An isoleucine on a surface helix lies at the heart of this site on a PIN domain-containing protein from Moraxella, and an 80-residue minibinder gathers hydrophobic side chains around it. Nothing here is measured in a lab: every structure and every outcome comes from computer prediction.

Target sequence: MKTISIDTNILARYFLGDDIDQQEMALQLLSNYQCFVPITVILELAWVLQSYDKSKLSVIESILILSKLPTIILEHKQAVISAMRWAIEGMDIADAIHLAIAKQYDYLPLSSFDKRFINKSKSIDNAPICQTVKSLIEQ

Starting binder: DRLERAEEYLRILLEADRRDREDRGSPPGAMSEAYLEELREYARASGDDDLEDLVEGLLALRRGDYSDEALDRAFDDPEQ

Computed backbone of the complex, before any changes:
């Protein structure tokens, strides 16, 4: 089975089914190829699904089910799964993905102006370190 | 094996989502408990233990079970 790369819209058509013909085409593509999903596509997919009024839990579930689809190859799969676990505990999904990638490369702390993000990362057991920009420049 | 059944698996998910939307009035991609229960039945019938563990974890989370066991089921990847 040949490996190709797919973009966000293919996954959105498959999961949302708002265009029946395109949903069927997406299913056929996903059935006949191993499909590489870049981490940037996961980030965009999370944003797209949230824009369709899906609950945060449903978006997380979609990404986890995606990770188990037999023809899907996720870039940084372990980081994506870690991000979804932190998101269940209250972290914003995009923030969690950013933090998981930073952790994957051990390029920590993650710097941010967002105090809510920093406070959330501190409240979650074993979450990687985030710091304010002010804290980092005053070291 | 799983690759040979890829279309079957993908169609099970698609049809479960359509039943959520059309029969139960859910928004697109809701992945309700009924959706997850259909997926669990498929995982058991096909002998897909990894999928079954994921779905058991997701059902537990929806029911308010945030124990380490439920989280480990939902987020563990035994192939790592």
């Amino acid at each position: 089975m040949k490996t190709i790369s797919i973009d966000t819209n293919i996954l959105a058509r498959y999961f949302l089914g708002d265009d029946i013909d395109q949903q069927e085409m997406a299913l056929q593509l996903l059935s006949n190829y191993q499909c590489f999903v870049p981490i940037t596509v996961i980030l965009e997919l999370a944003w797209v699904l949230q824009s369709y009024d899906k609950s945060k839990l449903s978006v997380i579930e979609s990404i986890l089910i995606l990770s188990k689809l037999p023809t899907i190859i996720l870039e940084h799969k372990q980081a994506v799964i870690s991000a979804m676990r932190w998101a269940i505990e209250g972290m914003d999904i995009a923030d969690a993905i950013h933090l998981a990638i930073a952790k994957q490369y051990d390029y920590l702390p993650l710097s941010s102006f967002d105090k809510r993000f920093i406070n959330k990362s501190k409240s979650i057991d074993n979450a990687p370190i985030c710091q304010t920009v002010k804290s980092l420049i005053e070291q | 094996d799983r690759l040979e059944r890829a279309e079957e698996y993908l169609r099970i998910l698609l049809e479960a989502d359509r039943r959520d939307r059309e029969d139960r009035g859910s928004p697109p991609g809701a992945m309700s408990e009924a959706y997850l229960e259909e997926l669990r039945e498929y995982a058991r019938a096909s002998g897909d233990d990894d999928l079954e563990d994921l779905v058991e974890g997701l059902l537990a989370l929806r029911r308010g079970d945030y124990s380490d066991e439920a989280l480990d089921r939902a987020f563990d990847d035994p192939e790592q």

The isoleucine is the target's Ile65. Initially, the binder's third helix lies against it and the neighbouring Leu64, while the first helix covers the target's Tyr14, Leu27 and Pro70. The fourth helix reaches the target's Ile81, Met84 and Ile88. Each mutant is built from, and compared with, the working design, meaning the best one so far.

Q: What does L58I, in the binder's third helix, do?

A: It reduces predicted binding. Like leucine, isoleucine rests against the target's Glu61 and Ile65, but elsewhere the binder loses hydrogen bonds to the target's Tyr14 and Ser58. Isoleucine branches next to the backbone and suits helices less well, which may disturb the fit. Leu58 stays.

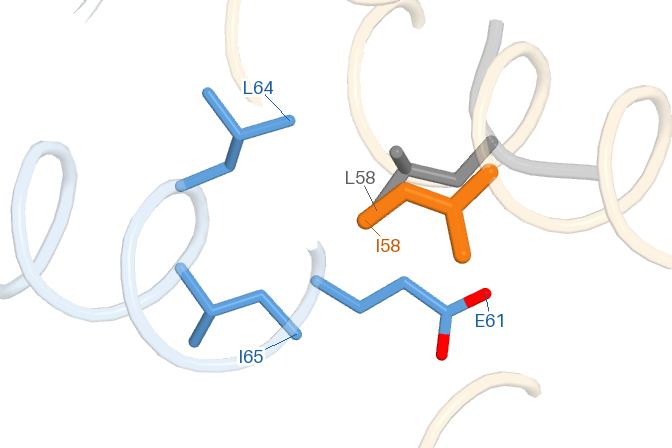
L58I beside the target's Glu61, Leu64 and Ile65, with the old side chain gray, the new one orange and target residues blue. Throughout, dashed lines are the polar contacts of just the one model drawn; the text counts only contacts that most of the models share.

Q: How does Y66L, in the loop after the third helix, fare?

A: Predicted binding is reduced. The binder's Tyr66 leans on the target's Ile88, which leucine only grazes. The shorter side chain probably lacks the reach to cover that hydrophobic spot, so the tyrosine is kept.

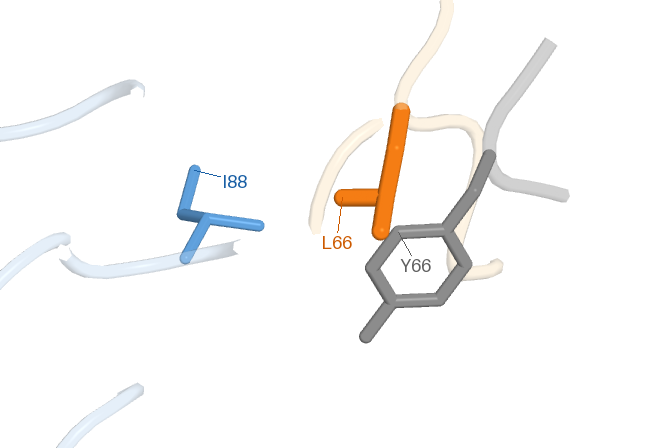
Y66L with the target's Ile88.

Q: What comes of S26A, in the loop after the first helix?

A: This mutation improves predicted binding. Neither serine nor alanine makes lasting contact with the target, so the effect appears indirect. The binder's Arg2, Leu3 and Ala6 gain contacts with the target's Gln34, Asn32 and Ser31, respectively, while some others are lost. The loop may settle differently, though the contacts cannot establish that. S26A enters the working design.

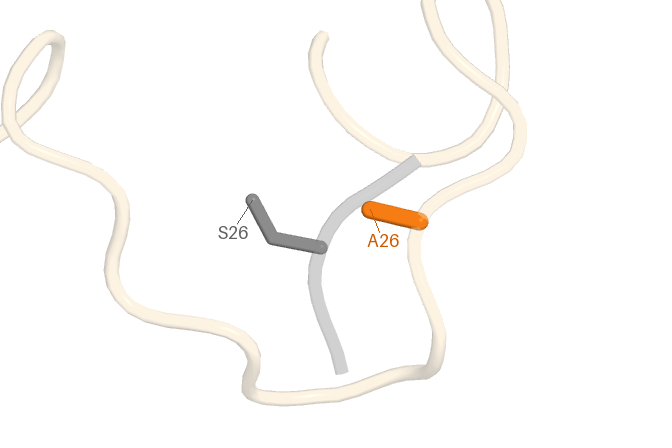
S26A, with no target residue near enough to draw.

Q: And M31S, further along that loop?

A: The mutant has reduced predicted binding. The binder's Met31 lies against the target's Glu61 and Ser62, whereas serine merely brushes the target's Lys54, Ser55 and Ser58. A long, flexible, nonpolar side chain seems to fill space that a small polar one leaves open. Methionine remains.

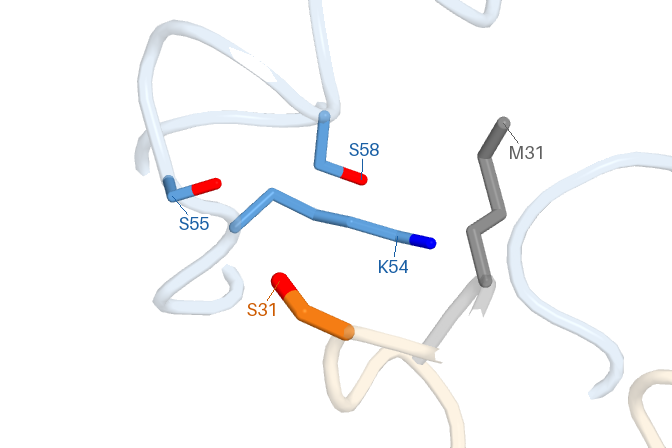
M31S near the target's Lys54, Ser55 and Ser58, with the old binder overlaid on the new pose.

Q: Does P28S, in the same loop, make a difference?

A: Predicted binding is essentially unchanged. The binder's Pro28 skims the target's Leu16, Gly17 and Asp18, while serine makes a backbone hydrogen bond with the target's Lys54. The first helix gains some contacts and loses others, perhaps evening things out. The mutation is not adopted.

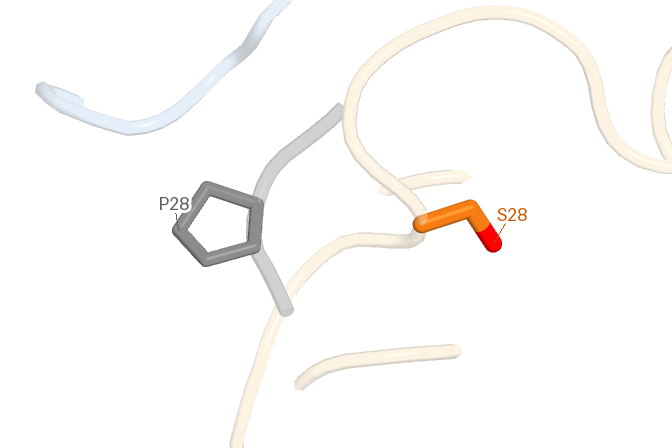
P28S, with the old binder overlaid on the new pose and no target residue within drawing range.

Q: What happens with L13F, in the first helix?

A: Predicted binding is improved. Both leucine and phenylalanine sit against the target's Tyr14 and Phe15, but a broad ring plausibly fits this aromatic pair better. The binder's Leu14 also gains contact with the target's Tyr14, and the binder's Met31 with the target's Phe15. The working design now carries S26A/L13F.

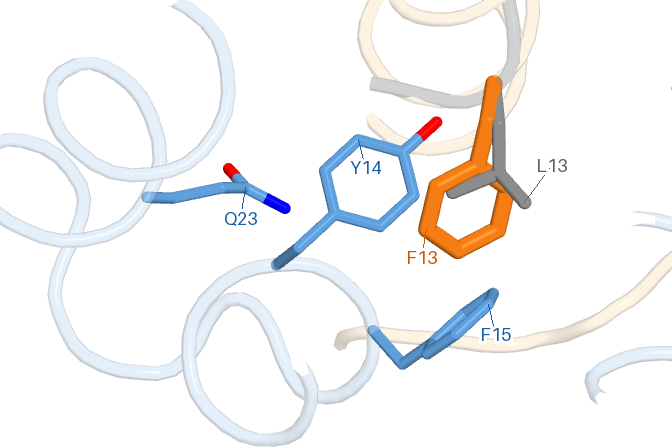
L13F with the target's Tyr14, Phe15 and Gln23.

Q: What about R2Y, at the start of that helix?

A: It leaves predicted binding about the same. The binder's Arg2 touches the target's Pro70 and hydrogen-bonds to its backbone. Tyrosine keeps the touch, adds the target's Met1, and hydrogen-bonds to the target's Gln34 instead. This looks like an even trade, and arginine stays.

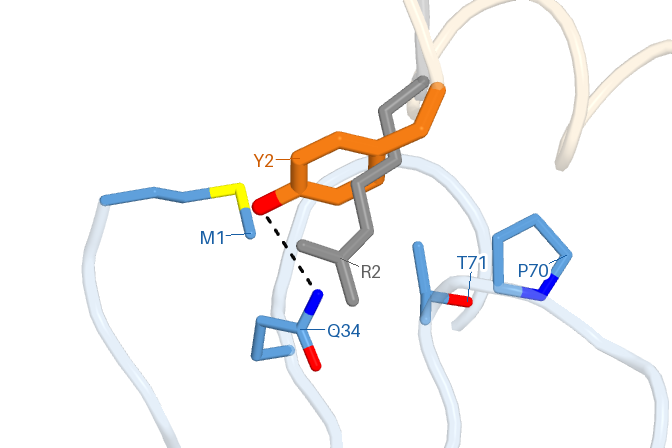
R2Y among the target's Met1, Gln34, Pro70 and Thr71.

Q: How does the design respond to A74Y, in the fourth helix?

A: With reduced predicted binding. The binder's Ala74 is only just in touch with the target's Leu64, and tyrosine finds no stable partner on the target. The contacts do not explain the loss, though the bulky ring might disturb the binder's own packing. Alanine is retained.

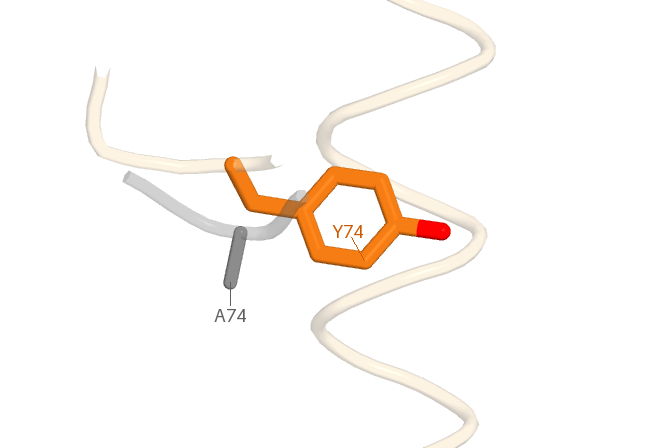
A74Y, with no target residue close enough to show.

Q: What follows from the charge reversal E79R, in the binder's tail?

A: Predicted binding is virtually unchanged. The binder's Glu79 has only a glancing contact with the target's Gln78, and arginine ends up near the target's Arg85, which is also positive. A flexible, exposed tail can probably absorb that repulsion. The working design stays as it is.

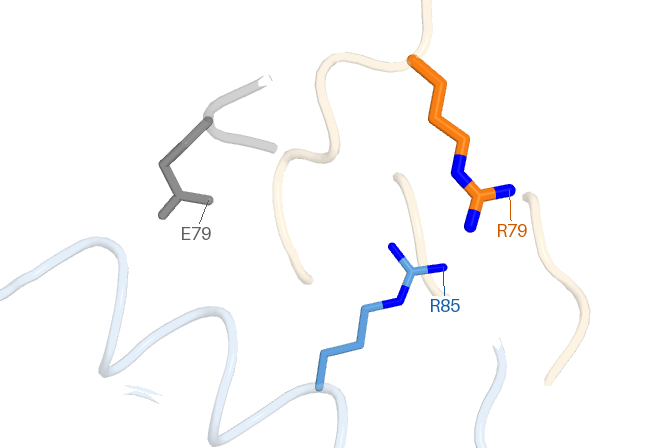
E79R near the target's Arg85, with the old binder overlaid on the new pose.

Q: Where does A6S, in the first helix, lead?

A: To no real change in predicted binding. Serine keeps alanine's contacts with the target's Ser31 and Thr71 and adds hydrogen bonds to that threonine, including its backbone. Such bonds may simply replace ones made with water, for little net gain. Ala6 is kept.

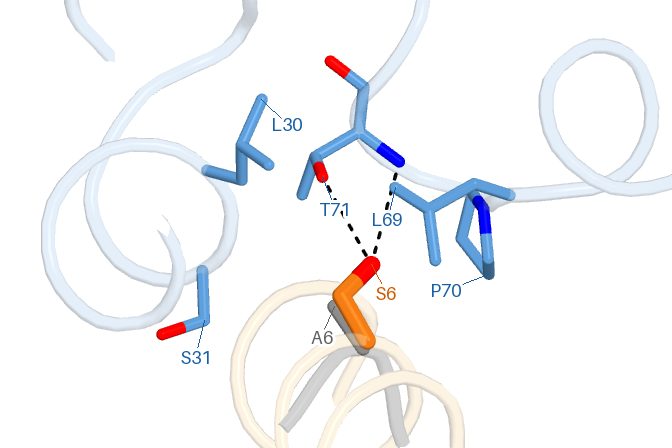
A6S with the target's Leu30, Ser31, Leu69, Pro70 and Thr71.

Q: What is the effect of L58F, in the third helix?

A: Predicted binding is sharply reduced. Phenylalanine keeps leucine's contacts with the target's Glu61 and Ile65 and even adds the target's Leu64. However, the binder's Tyr9 loses its hydrogen bond to the target's Ile65 backbone and its contact with the target's Lys68. The ring may wedge the surfaces apart. Given that isoleucine also falls short, this spot seems to need leucine's particular shape, and Leu58 stays.

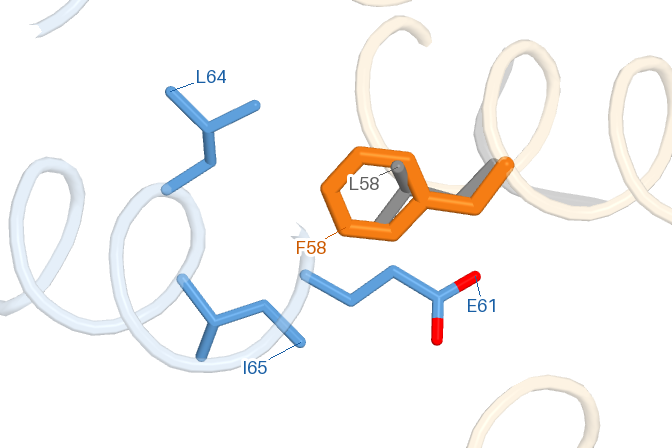
L58F with the target's Glu61, Leu64 and Ile65.

Q: What does L54I, a helical turn earlier, bring?

A: A large reduction in predicted binding. The binder's Leu54 spans the target's Leu64, Ile65 and Lys68, but isoleucine holds only the lysine. The binder's Tyr9 also loses its grip on the target's Ile65 and Lys68. Branching close to the backbone probably leaves the hydrophobic patch uncovered. The mutant is set aside.

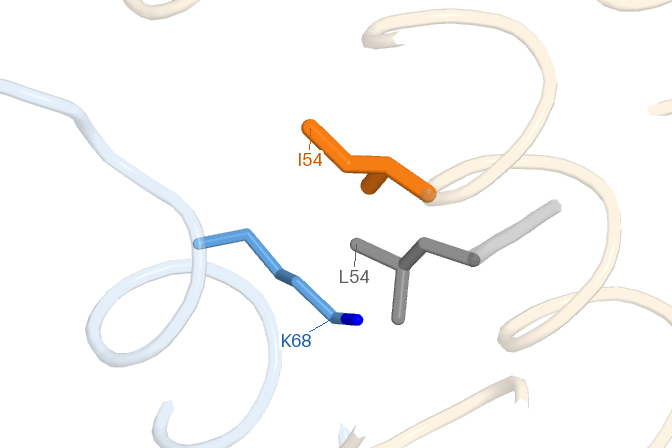
L54I with the target's Lys68, the old binder overlaid on the new pose.

Q: How does L54V compare with the working design?

A: Its predicted binding is greatly reduced. Valine keeps the target's Lys68 but gives up leucine's contacts with Leu64 and Ile65, and the binder's Tyr9 again loses its hydrogen bond. Valine branches as isoleucine does and is smaller still, which supports the idea that reach matters here. It is not carried forward.

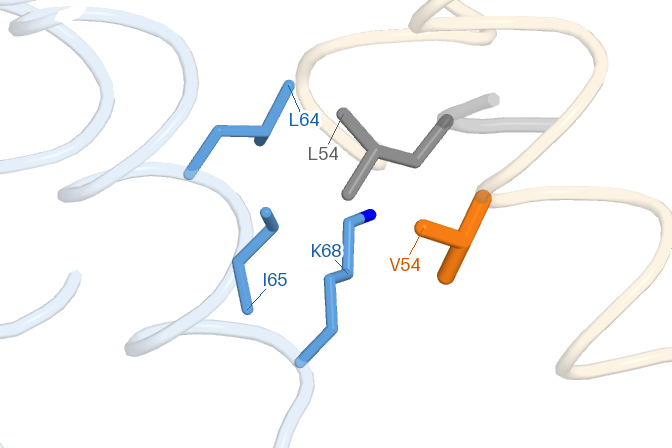
L54V with the target's Leu64, Ile65 and Lys68.

Q: And L54F?

A: Phenylalanine improves predicted binding. It touches the same target residues as leucine: Leu64, Ile65 and Lys68. Its flat ring likely covers the two hydrophobic side chains and the lysine's carbon stem more fully, even though the binder's Leu39 and Leu51 lose contacts nearby. The working design becomes S26A/L13F/L54F.

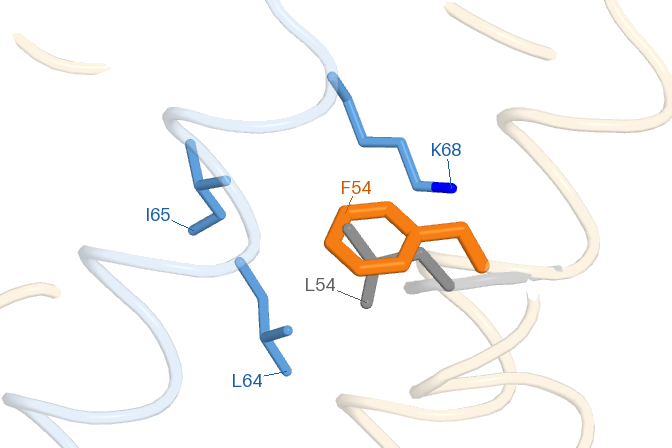
L54F with the target's Leu64, Ile65 and Lys68.

Q: What does Q80Y, at the binder's C-terminus, change?

A: Predicted binding remains much as it was. Tyrosine settles against the target's Gln78, which the binder's Gln80 hardly reaches. A contact between a loose chain end and a polar surface residue is probably worth little. Glutamine stays.

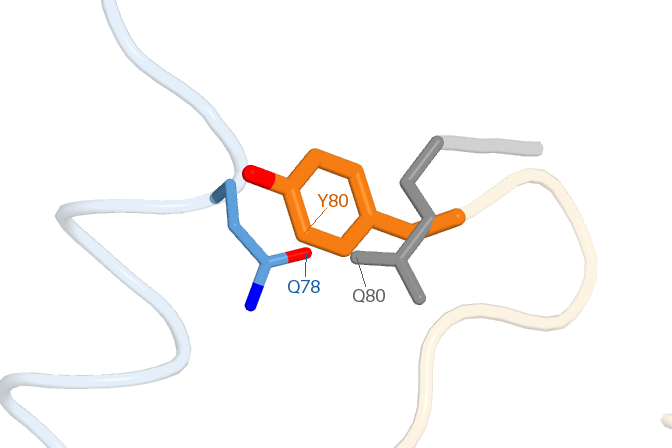
Q80Y beside the target's Gln78.

Q: How does A30I, in the loop after the first helix, turn out?

A: It reduces predicted binding. The binder's Ala30 scarcely meets the target's Lys54, whereas isoleucine presses against the target's Phe15, Leu16, Leu49 and Asp53, with a backbone hydrogen bond to that aspartate. Meanwhile, the binder's Gly29 loses its backbone hydrogen bond to the target's Lys54. The added bulk may push the loop out of position, outweighing the new contacts. Alanine is kept.

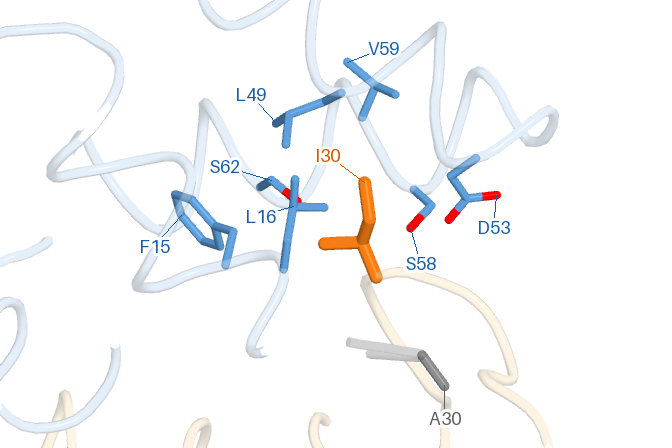
A30I among target residues including Phe15, Leu16, Leu49 and Asp53.

The best design overall is S26A/L13F/L54F, with a confidently modelled interface and predicted binding much improved over the start.

Final binder: DRLERAEEYLRIFLEADRRDREDRGAPPGAMSEAYLEELREYARASGDDDLEDFVEGLLALRRGDYSDEALDRAFDDPEQ

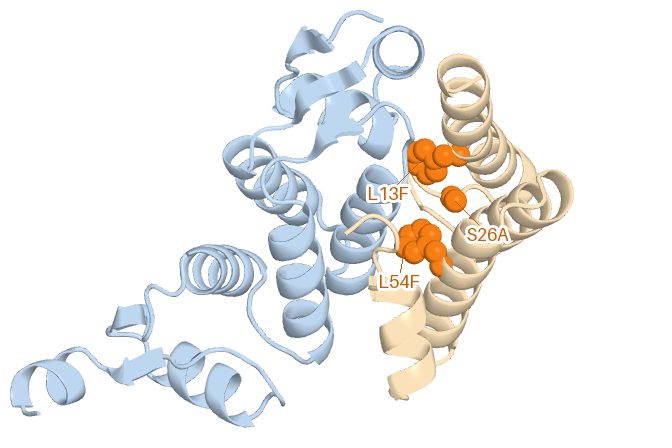
The final complex, with the target pale blue, the binder pale orange and the side chains that differ from the start as orange spheres.

The predictions favor a binder that closely covers the target's hydrophobic patches. Phenylalanine suits binder position 54, over the target's Leu64, Ile65 and Lys68, and position 13, against the target's Tyr14 and Phe15. Among the residues tried, leucine is preferred at binder position 58, methionine at 31, tyrosine at 66, and alanine at 26, 30 and 74.

Several untested binder residues also carry the modelled interface. Tyr9 hydrogen-bonds to the target's Ile65 backbone, a bond lost in all the most damaging mutants. Leu10 lies among the target's Tyr14, Leu27 and Leu69, and Phe75 among its Leu64, Ile81, Met84 and Ile88. Binder residues Arg11, Arg62, Asp72 and Asp77 form salt bridges with the target's Glu24, Glu61, Arg85 and Lys77, respectively.

The predictions disfavor side chains that branch next to the backbone at binder positions 30, 54 and 58, a ring at 58 or 74, and shorter replacements at 31 or 66. New contacts at the binder's ends make little predicted difference, so the fit over the hydrophobic patches deserves attention first.